# Nanobody variants against a DUF4286 family protein

The target is a DUF4286 family protein from Porphyromonas gingivalis.

Target sequence: MVLYNITWVTEAAVEETLIDYLRSTFIPSVVSDGSMHSPALHRIEKGAQEEGVSLALHFFADQSTDIDEYWCGPGAKHIATLIGKFGNRVMGFATTMRRIEL

Starting nanobody, numbered sequentially along the chain: QVQLVESGGGLVQPGGSLRLSCAASGFTFSSHGMNWYRQVPGQGLEWVTSIRTSGRTLYADSVKGRFTVSRDNPKSTVSLQMNSLKPEDTGVYYCMALHQRRYQDHHWGQGTQVTVSS

The two are predicted to dock like this:
């Protein structure tokens, strides 16, 4: 099982609009492409002195799925569309994680 | 200033060939995956092919065996050789550069028209 995490960083004023877009458009588009599944969205809890909003959006892929192929190919359009809609008020950073058996 | 400029589009008969080029400037070309998309009337924007920073290529099923993507990092160009063209390949072809982890680092070209018609 491979995890693809996208950390979305935004201003507090943009948070609700971003979550609405993720729920209604981004996540369904990615899932419907067939390579990624089991989306989960979490707000990263911050200390009192920290500003802004950080969201963690997770997708899973089966081990046979080339996750880099998806996100550097068909998935790249969805990324660019989201960033184009929100401009410089939203930043995205991706992390691929491999499961370590415990 | 960042630019991606596509060229090489045109009118061609079914079975013909075209070679598209995308010239990049204003960013670190070698750190970006390069993508071709096409806007087909009535169908939205469709992913066509990608070439990764490693040189690995990816193709949509609809173009496999007919299209070949390549990149020239010293010249900051990506090319798309399109053979055995079909009317279904008609559309506006866009070049897009995406950093594989920093998503705000992406750039779109203006597009070039490809028309396959008898």
């Amino acid at each position: 099982m491979v995890l693809y995490n996208i950390t979305w960083v935004t201003e507090a004023a943009v948070e609700e609009t971003l979550i609405d877009y993720l729920r209604s458009t981004f996540i369904p588009s990615v899932v419907s492409d067939g390579s990624m599944h089991s989306p989960a969205l979490h707000r990263i809890e911050k200390g009192a002195q920290e500003e802004g909003v950080s969201l963690a959006l997770h997708f899973f892929a089966d081990q046979s799925t080339d996750i880099d192929e998806y996100w550097c190919g068909p998935g790249a359009k969805h990324i660019a569309t989201l960033i184009g809609k929100f401009g410089n008020r939203v930043m995205g950073f991706a992390t691929t994680m491999r499961r370590i058996e415990l | 200033q960042v630019q991606l400029v596509e060229s090489g589009g045109g009118l061609v008969q079914p079975g013909g060939s075209l070679r598209l080029s995308c010239a990049a400037s204003g960013f670190t070309f070698s750190s970006h995956g390069m993508n071709w998309y096409r806007q087909v009337p009535g169908q939205g924007l469709e992913w066509v092919t990608s070439i990764r920073t490693s040189g690995r290529t990816l193709y949509a099923d609809s173009v496999k065996g007919r299209f070949t993507v390549s990149r020239d990092n010293p010249k900051s160009t990506v090319s798309l050789q399109m053979n055995s063209l079909k009317p279904e390949d008609t559309g506006v072809y866009y070049c897009m550069a995406l950093h594989q982890r920093r998503y705000q680092d992406h750039h779109w070209g203006q597009g070039t028209q490809v028309t396959v018609s008898s």

All structures and binding effects here are computed rather than measured, and may be mistaken.

## 1. S50E/L58F/Y103W/H106I

In the binder's CDR2, S50 hydrogen-bonds to the backbone of target C72, and L58 rests on target E69. In CDR3, Y103 hydrogen-bonds to target Y4, pairs backbones with G92 and lies among I6, I79 and A94, while H106 contacts target A80 and I83.

Predicted affinity falls sharply from the start. No reliable pose emerges, so the contacts cannot identify a cause.

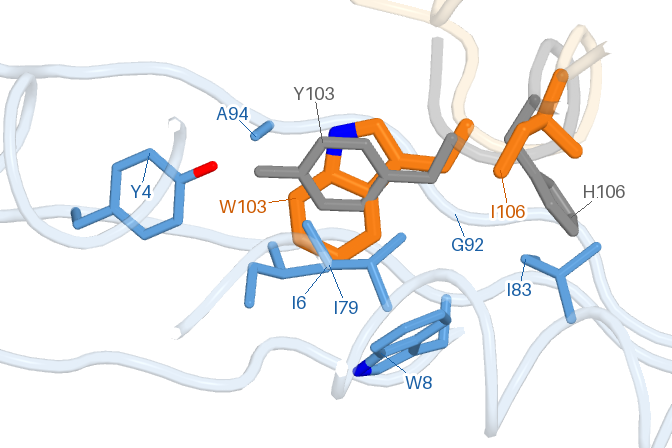
Y103W and H106I near target Y4, I6, I79 and I83, with old side chains gray, new ones orange and target residues blue. Only one of the repeated predictions is pictured each time, with dashes for its possible hydrogen bonds; the text follows the consensus of the predictions, so the two can differ.

## 2. R52L/Q100I/Y103L/H106V

R52 in CDR2 touches target C72 and forms a salt bridge with D68. Q100 in CDR3 grazes target C72 and A94, Y103 sits between the target's strands and helix, and H106 meets that helix at A80 and I83.

This variant outperforms the start in silico and becomes the incumbent. The salt bridge and the hydrogen bond to target Y4 disappear, but L52, L103 and V106 keep most of the old packing, and I100 only brushes target A94. Aliphatic side chains may be cheaper to bury here, although no single replacement can take the credit.

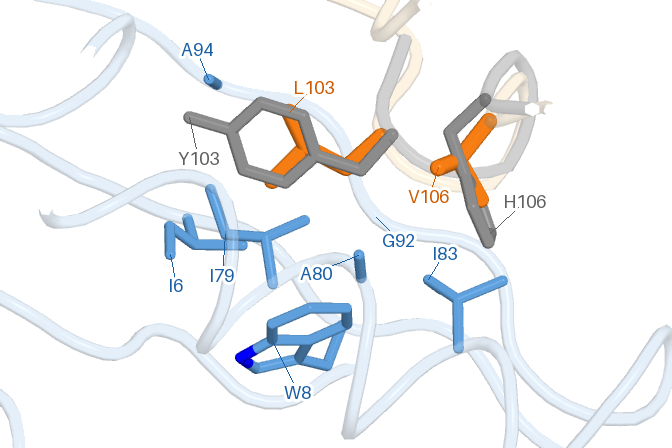
Y103L and H106V beside target I6, I79, A80 and I83.

## 3. L58K/M96D/R101F/L103N

L58 touches target E69. In CDR3, M96 lies against target A76, R101 pairs backbones with target A94, and L103 occupies the pocket lined by target I6, I79, G92 and A94.

The modelled interface deteriorates severely, leaving no dependable pose. Putting aspartate and asparagine against nonpolar surfaces is a plausible cause.

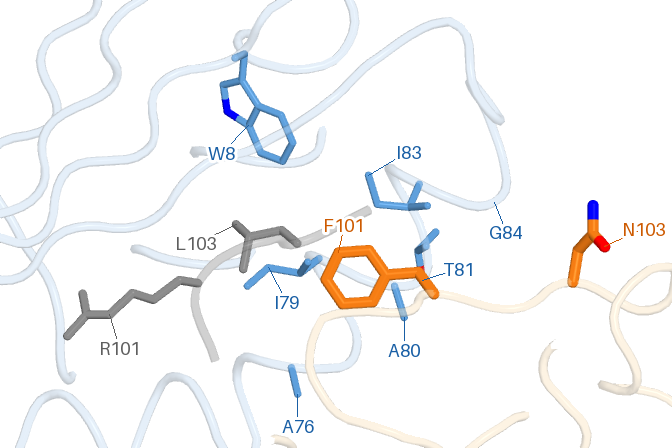
R101F and L103N, laid onto the earlier design's pose, with target W8, I79, A80 and I83.

## 4. M96F/R101K/R102S/V106A

M96 contacts target A76, R101 bonds to the backbone of target A94, R102 leans on target F93, and V106 covers target A80 and I83.

The replacements are expected to reduce affinity. F96 adds target A80 and K101 keeps the backbone bond, but S102 only skims target G92 and A106 makes no lasting contact. The shorter side chains probably give up useful packing.

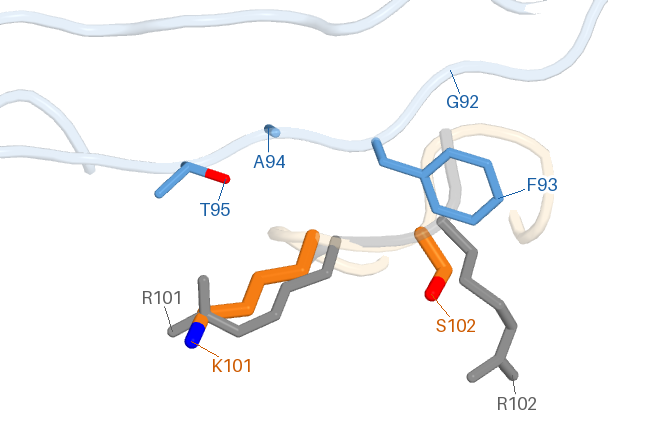
R101K and R102S along target G92, F93, A94 and T95.

## 5. S50V/L52I/R56Y/L58N

All these replacements are in CDR2. S50 and L52 meet target C72, R56 forms salt bridges with target D66 and E69, and L58 touches E69.

The variant underperforms the incumbent in silico. V50 contacts target C72 and G73, I52 stays on C72, and Y56 and N58 hydrogen-bond to target E69. Binder N35 gains a bond to the C72 backbone. The new contacts may not repay those lost, but the cause is unclear.

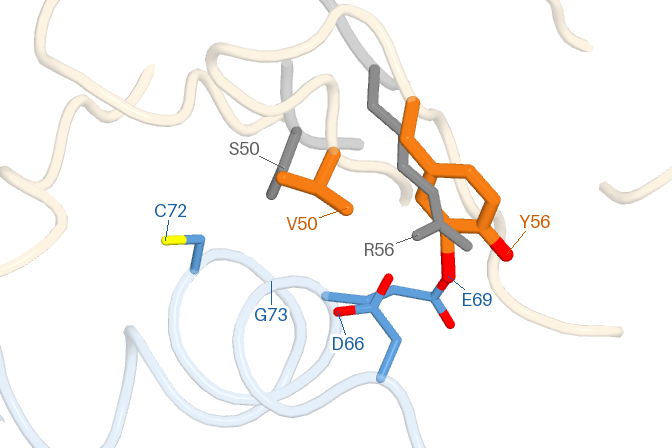
R56Y and S50V with target D66, E69, C72 and G73.

## 6. R56S/L103F

R56 pairs with the target's acidic D66 and E69, and L103 sits in the pocket between target I6 and I79.

This pair is predicted to weaken binding. S56 has no steady partner, whereas F103 keeps the leucine's contacts and also reaches target W8 and I83. Either the missing salt bridges or crowding by the ring could be responsible.

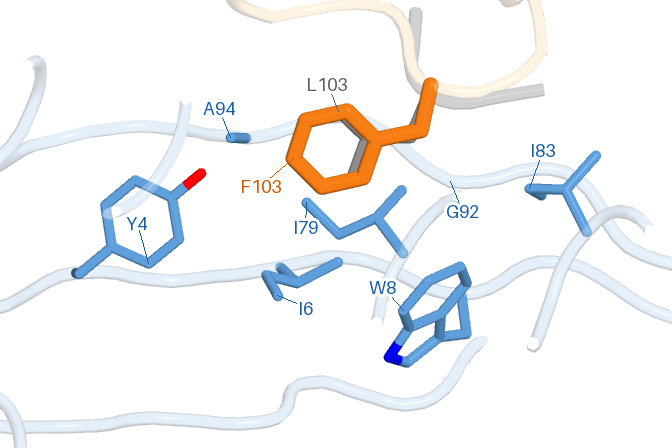
L103F among target I6, W8, I79 and I83.

## 7. R56S

The same replacement of R56, partner of target D66 and E69, now comes alone.

Predicted affinity is essentially unchanged, and the incumbent stays. S56 again loses contact, so these salt bridges seem to contribute little, perhaps because water competes for the charges. That points to L103F as the liability in variant 6, despite its wider contacts.

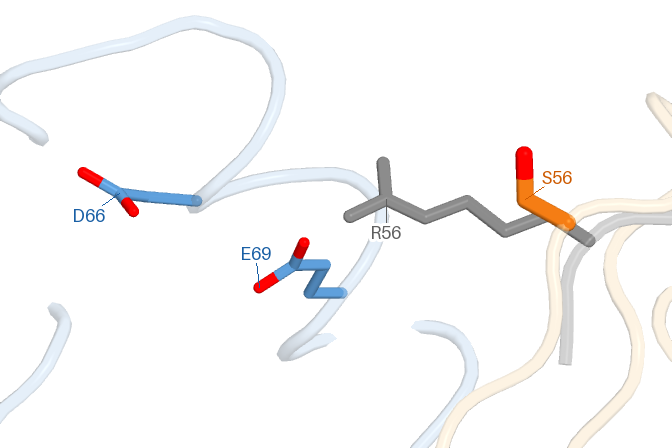
R56S opposite target D66 and E69.

## 8. L52W/L58R/L103F/Q104T

L52 touches target C72, L58 touches target E69, and L103 fills the pocket. Q104 in CDR3 rests on target M91 and hydrogen-bonds to the G92 backbone.

Predicted affinity falls. W52 spreads over target D68, W71 and C72, R58 forms a salt bridge with E69, F103 reaches target W8, and T104 contacts target M91 and F93. However, the binder loses the Q104 and S50 hydrogen bonds and the contact between W108 and target A80. The bulkier residues may disturb how it seats.

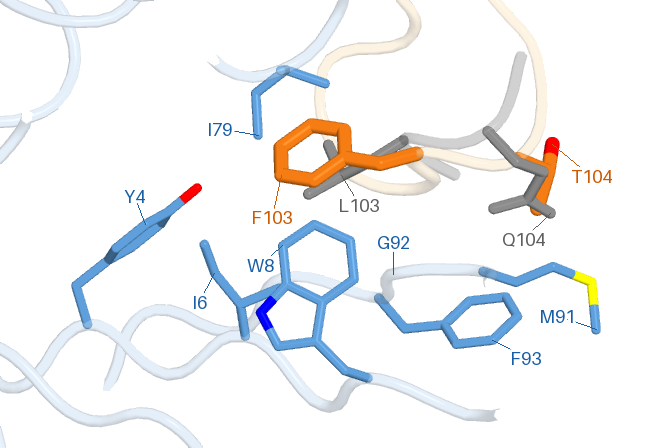
L103F and Q104T with target I6, W8, M91 and F93.

## 9. S50N/L52K/R56Y/V106M

S50 and L52 engage target C72, R56 bridges to target D66 and E69, and V106 lies on target A80 and I83.

The variant is expected to reduce affinity greatly. N50 touches target C72, K52 trades C72 for a salt bridge with D68, Y56 finds no stable partner, and M106 keeps only target A80. Binder Y37, M96 and L98 also lose contacts along the target helix, which suggests a loosening that the salt bridge cannot offset.

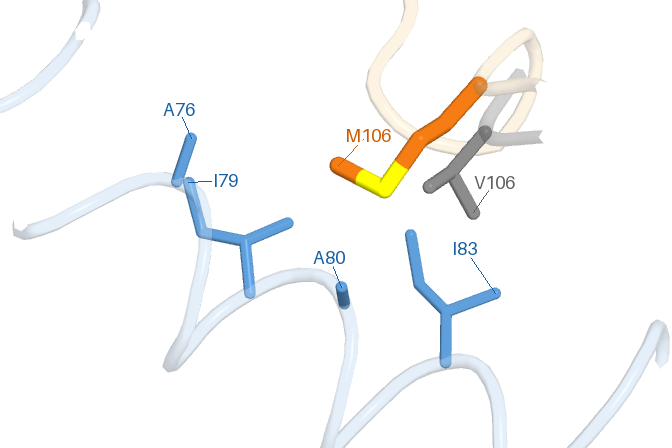
V106M near target A76, I79, A80 and I83.

## 10. N35R/R56Y/L58G/R102T

N35 in CDR1 lightly touches target C72, G73 and A76. R56 pairs with target D66 and E69, L58 contacts E69, and R102 contacts target F93.

In silico, this variant underperforms by a wide margin. R35 bonds to the backbones of target W71 and C72, Y56 lies over D68, E69 and C72, G58 makes scant contact, and T102 retains F93. Binder M96 and L98 leave target A76, which R35 now touches, so the long arginine may be displacing useful packing.

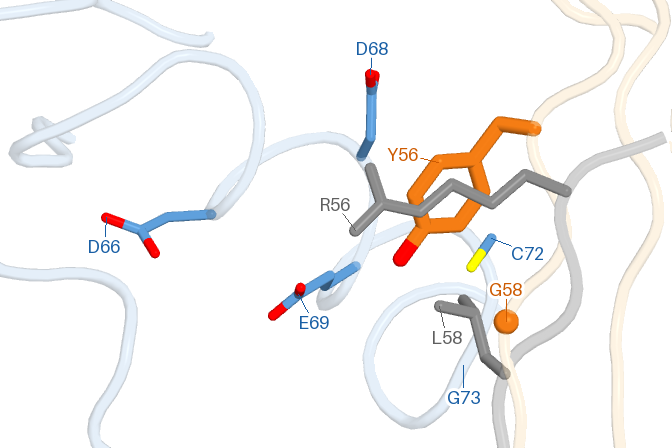
R56Y and L58G with target D68, E69 and C72.

## 11. L98I/R101I

In CDR3, L98 contacts target A76 and I79, and R101 pairs backbones with target A94.

The modelled interface improves, and both replacements join the incumbent. Each isoleucine keeps its predecessor's contacts, while binder R56 loses its bridge to target D66. The contacts do not explain the gain, though β-branched residues might stabilize an extended loop.

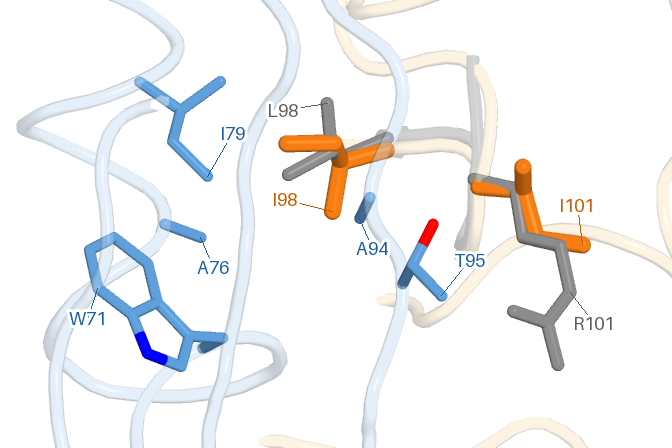
L98I and R101I beside target A76, I79, A94 and T95.

## 12. I98L/I101G/Q104I/V106T

I98 touches target A76 and I79, and I101 bonds to the backbone of target A94. Q104 contacts target I83 and M91 and bonds to G92, while V106 covers target A80 and I83.

Predicted affinity falls steeply. I104 moves into the pocket and takes over the backbone pairing with target G92, as L103 shifts to target F93. G101 keeps its bond, but L98 loses target I79 and T106 hardly reaches I83. Weaker helix packing and a more flexible loop may both contribute.

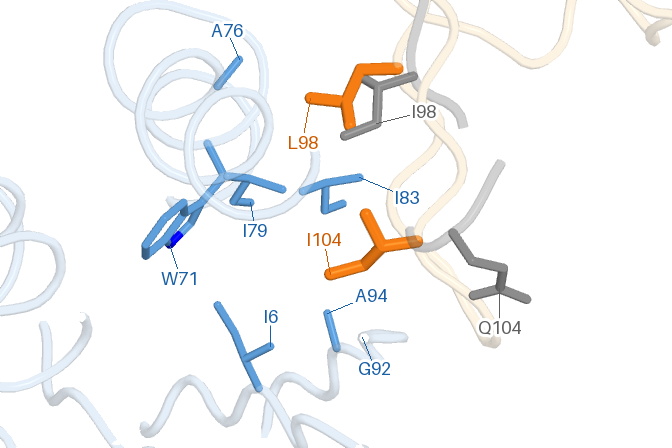
Q104I and I98L with target A76, I79, G92 and A94, the old binder laid onto the new pose.

## 13. G33A

G33 in CDR1 has no side chain and no persistent contact with the target.

Alanine is predicted to strengthen binding and is carried forward. Its methyl group meets target C72, probably filling a small gap, and may also stiffen the backbone.

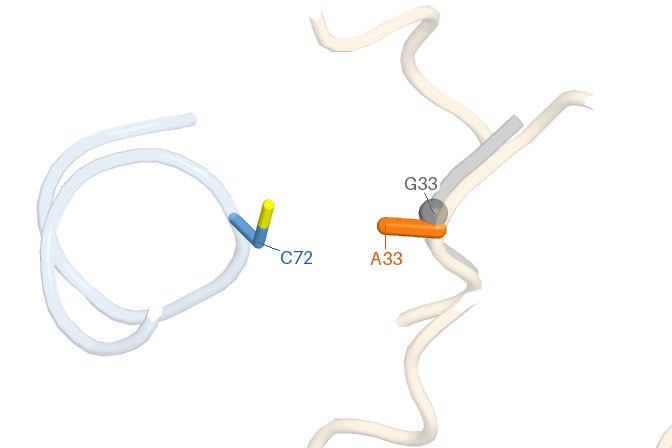
G33A next to target C72.

## 14. L103Y

L103 lies among target I6, I79 and A94 and pairs backbones with G92. The replacement restores the starting residue.

Tyrosine is expected to reduce affinity substantially, even though it keeps those contacts and regains the hydrogen bond to target Y4. Together with the phenylalanine result, this suggests that the pocket suits a compact aliphatic group better than a ring. Burying the hydroxyl may add a further cost.

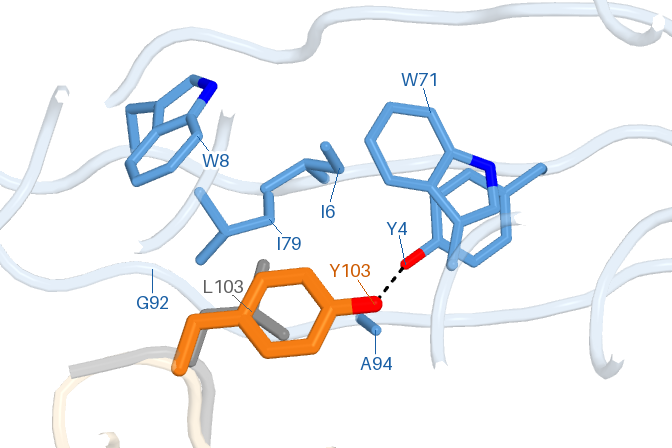
L103Y with target Y4, I6, I79 and A94.

## 15. L58I/I98T/I101F/R102S

L58 contacts target E69, I98 contacts target A76 and I79, I101 bonds to the backbone of target A94, and R102 grazes target G92 and F93.

The modelled interface deteriorates. I58 keeps E69, F101 adds target T95, and S102 remains marginal. T98 exchanges target I79 for C72, and binder V106 loses target I83. Thinner coverage of the helix's isoleucines is a possible reason.

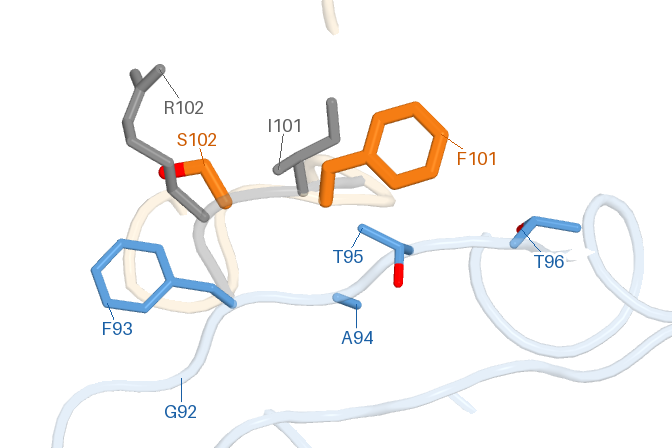
I101F and R102S along target G92, F93, A94 and T95.

## 16. N35H/S50N/L103S/V106D

N35 hydrogen-bonds to the backbone of target C72, and S50 brushes target C72 and G73. L103 fills the pocket, with V106 nearby on target A80 and I83.

Binding is predicted to weaken drastically, and the complex cannot be placed with confidence. Serine and aspartate are probably poor matches for the hydrophobic surfaces facing positions 103 and 106.

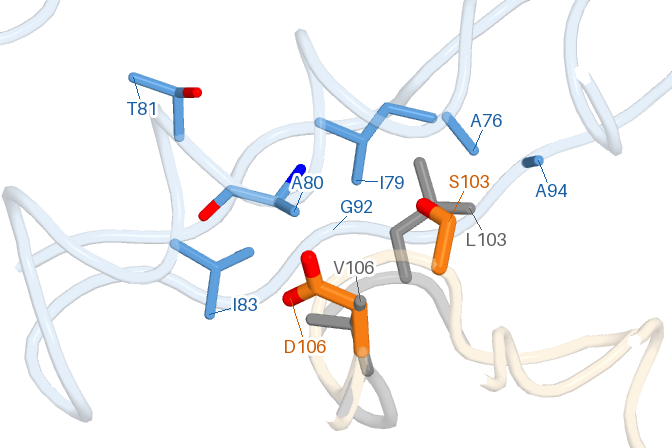
L103S and V106D, laid onto the earlier design's pose, with target I79, A80, I83 and A94.

## 17. S50L/R102G/Q104I/D105T

S50 makes faint contact with target C72 and G73, as does R102 with target G92 and F93. Q104 touches target I83 and M91 and bonds to G92. D105 in CDR3 has no regular partner.

Predicted affinity rises, making this the incumbent. L50 covers target E69, C72 and G73, while T105 stays unengaged. CDR3 shifts register: G102 replaces I101 in pairing with target A94, I104 pairs with G92 and takes target I6 from L103, and I100 engages target Y4. The shifted loop and added packing may explain the gain, but Q104I also appears in variant 12, so its effect may depend on its neighbours.

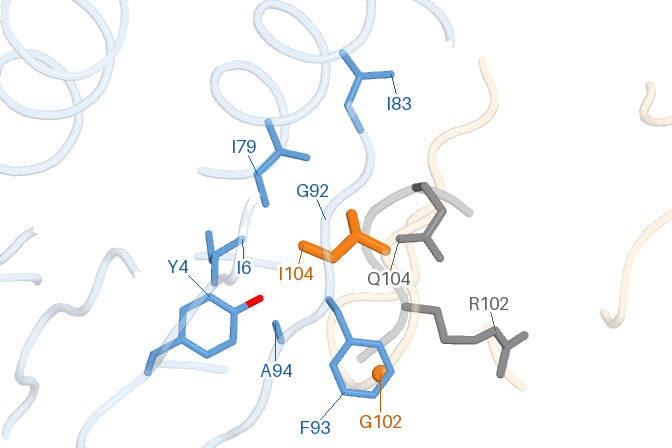
Q104I and R102G with target I6, G92, F93 and A94, the old binder laid onto the new pose.

## What the predictions favor

Variant 17 is the best overall, with a confidently modelled interface and predicted affinity far above the start. It carries G33A/S50L/R52L/L98I/Q100I/R101I/R102G/Y103L/Q104I/D105T/H106V.

Final sequence: QVQLVESGGGLVQPGGSLRLSCAASGFTFSSHAMNWYRQVPGQGLEWVTLILTSGRTLYADSVKGRFTVSRDNPKSTVSLQMNSLKPEDTGVYYCMAIHIIGLITVHWGQGTQVTVSS

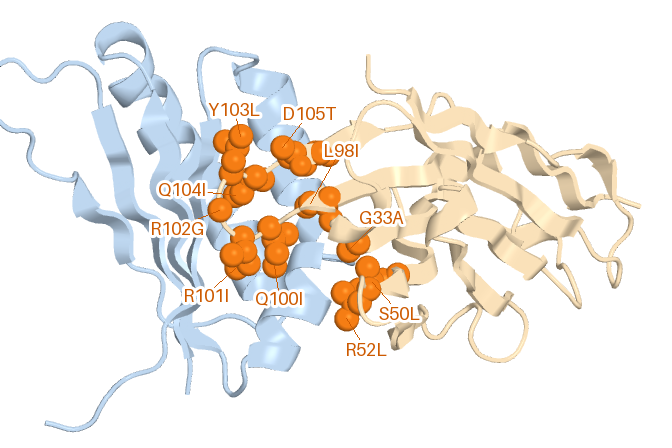
The final complex, with the target pale blue, the binder pale orange and side chains that differ from the start as orange spheres.

The predictions favor a CDR3 that pairs backbones with target G92 and A94 and places a branched aliphatic side chain beside target I6. Binder L103 fills that role until the register shifts, and I104 does so afterwards, with G102 pairing to A94. Binder I100 and I101 add nonpolar contact at target Y4.

Along the target helix, the models favor hydrophobic residues: binder M96 and I98 over A76, with I98 reaching I79, and V106 and W108 at A80. Target C72 is best surrounded by a small residue at binder position 33 and leucines at 50 and 52, with binder N35 bonding to its backbone. Framework residues Y37 and W47 hold the target's G73 to K77 stretch.

The clearest thing to avoid is an aromatic ring in the pocket. Polar residues at binder positions 96, 98, 103 and 106 also look unfavorable, though these replacements come only in combination with others. Salt bridges to target D66, D68 and E69 appear dispensable, and are not expected to compensate for lost nonpolar packing.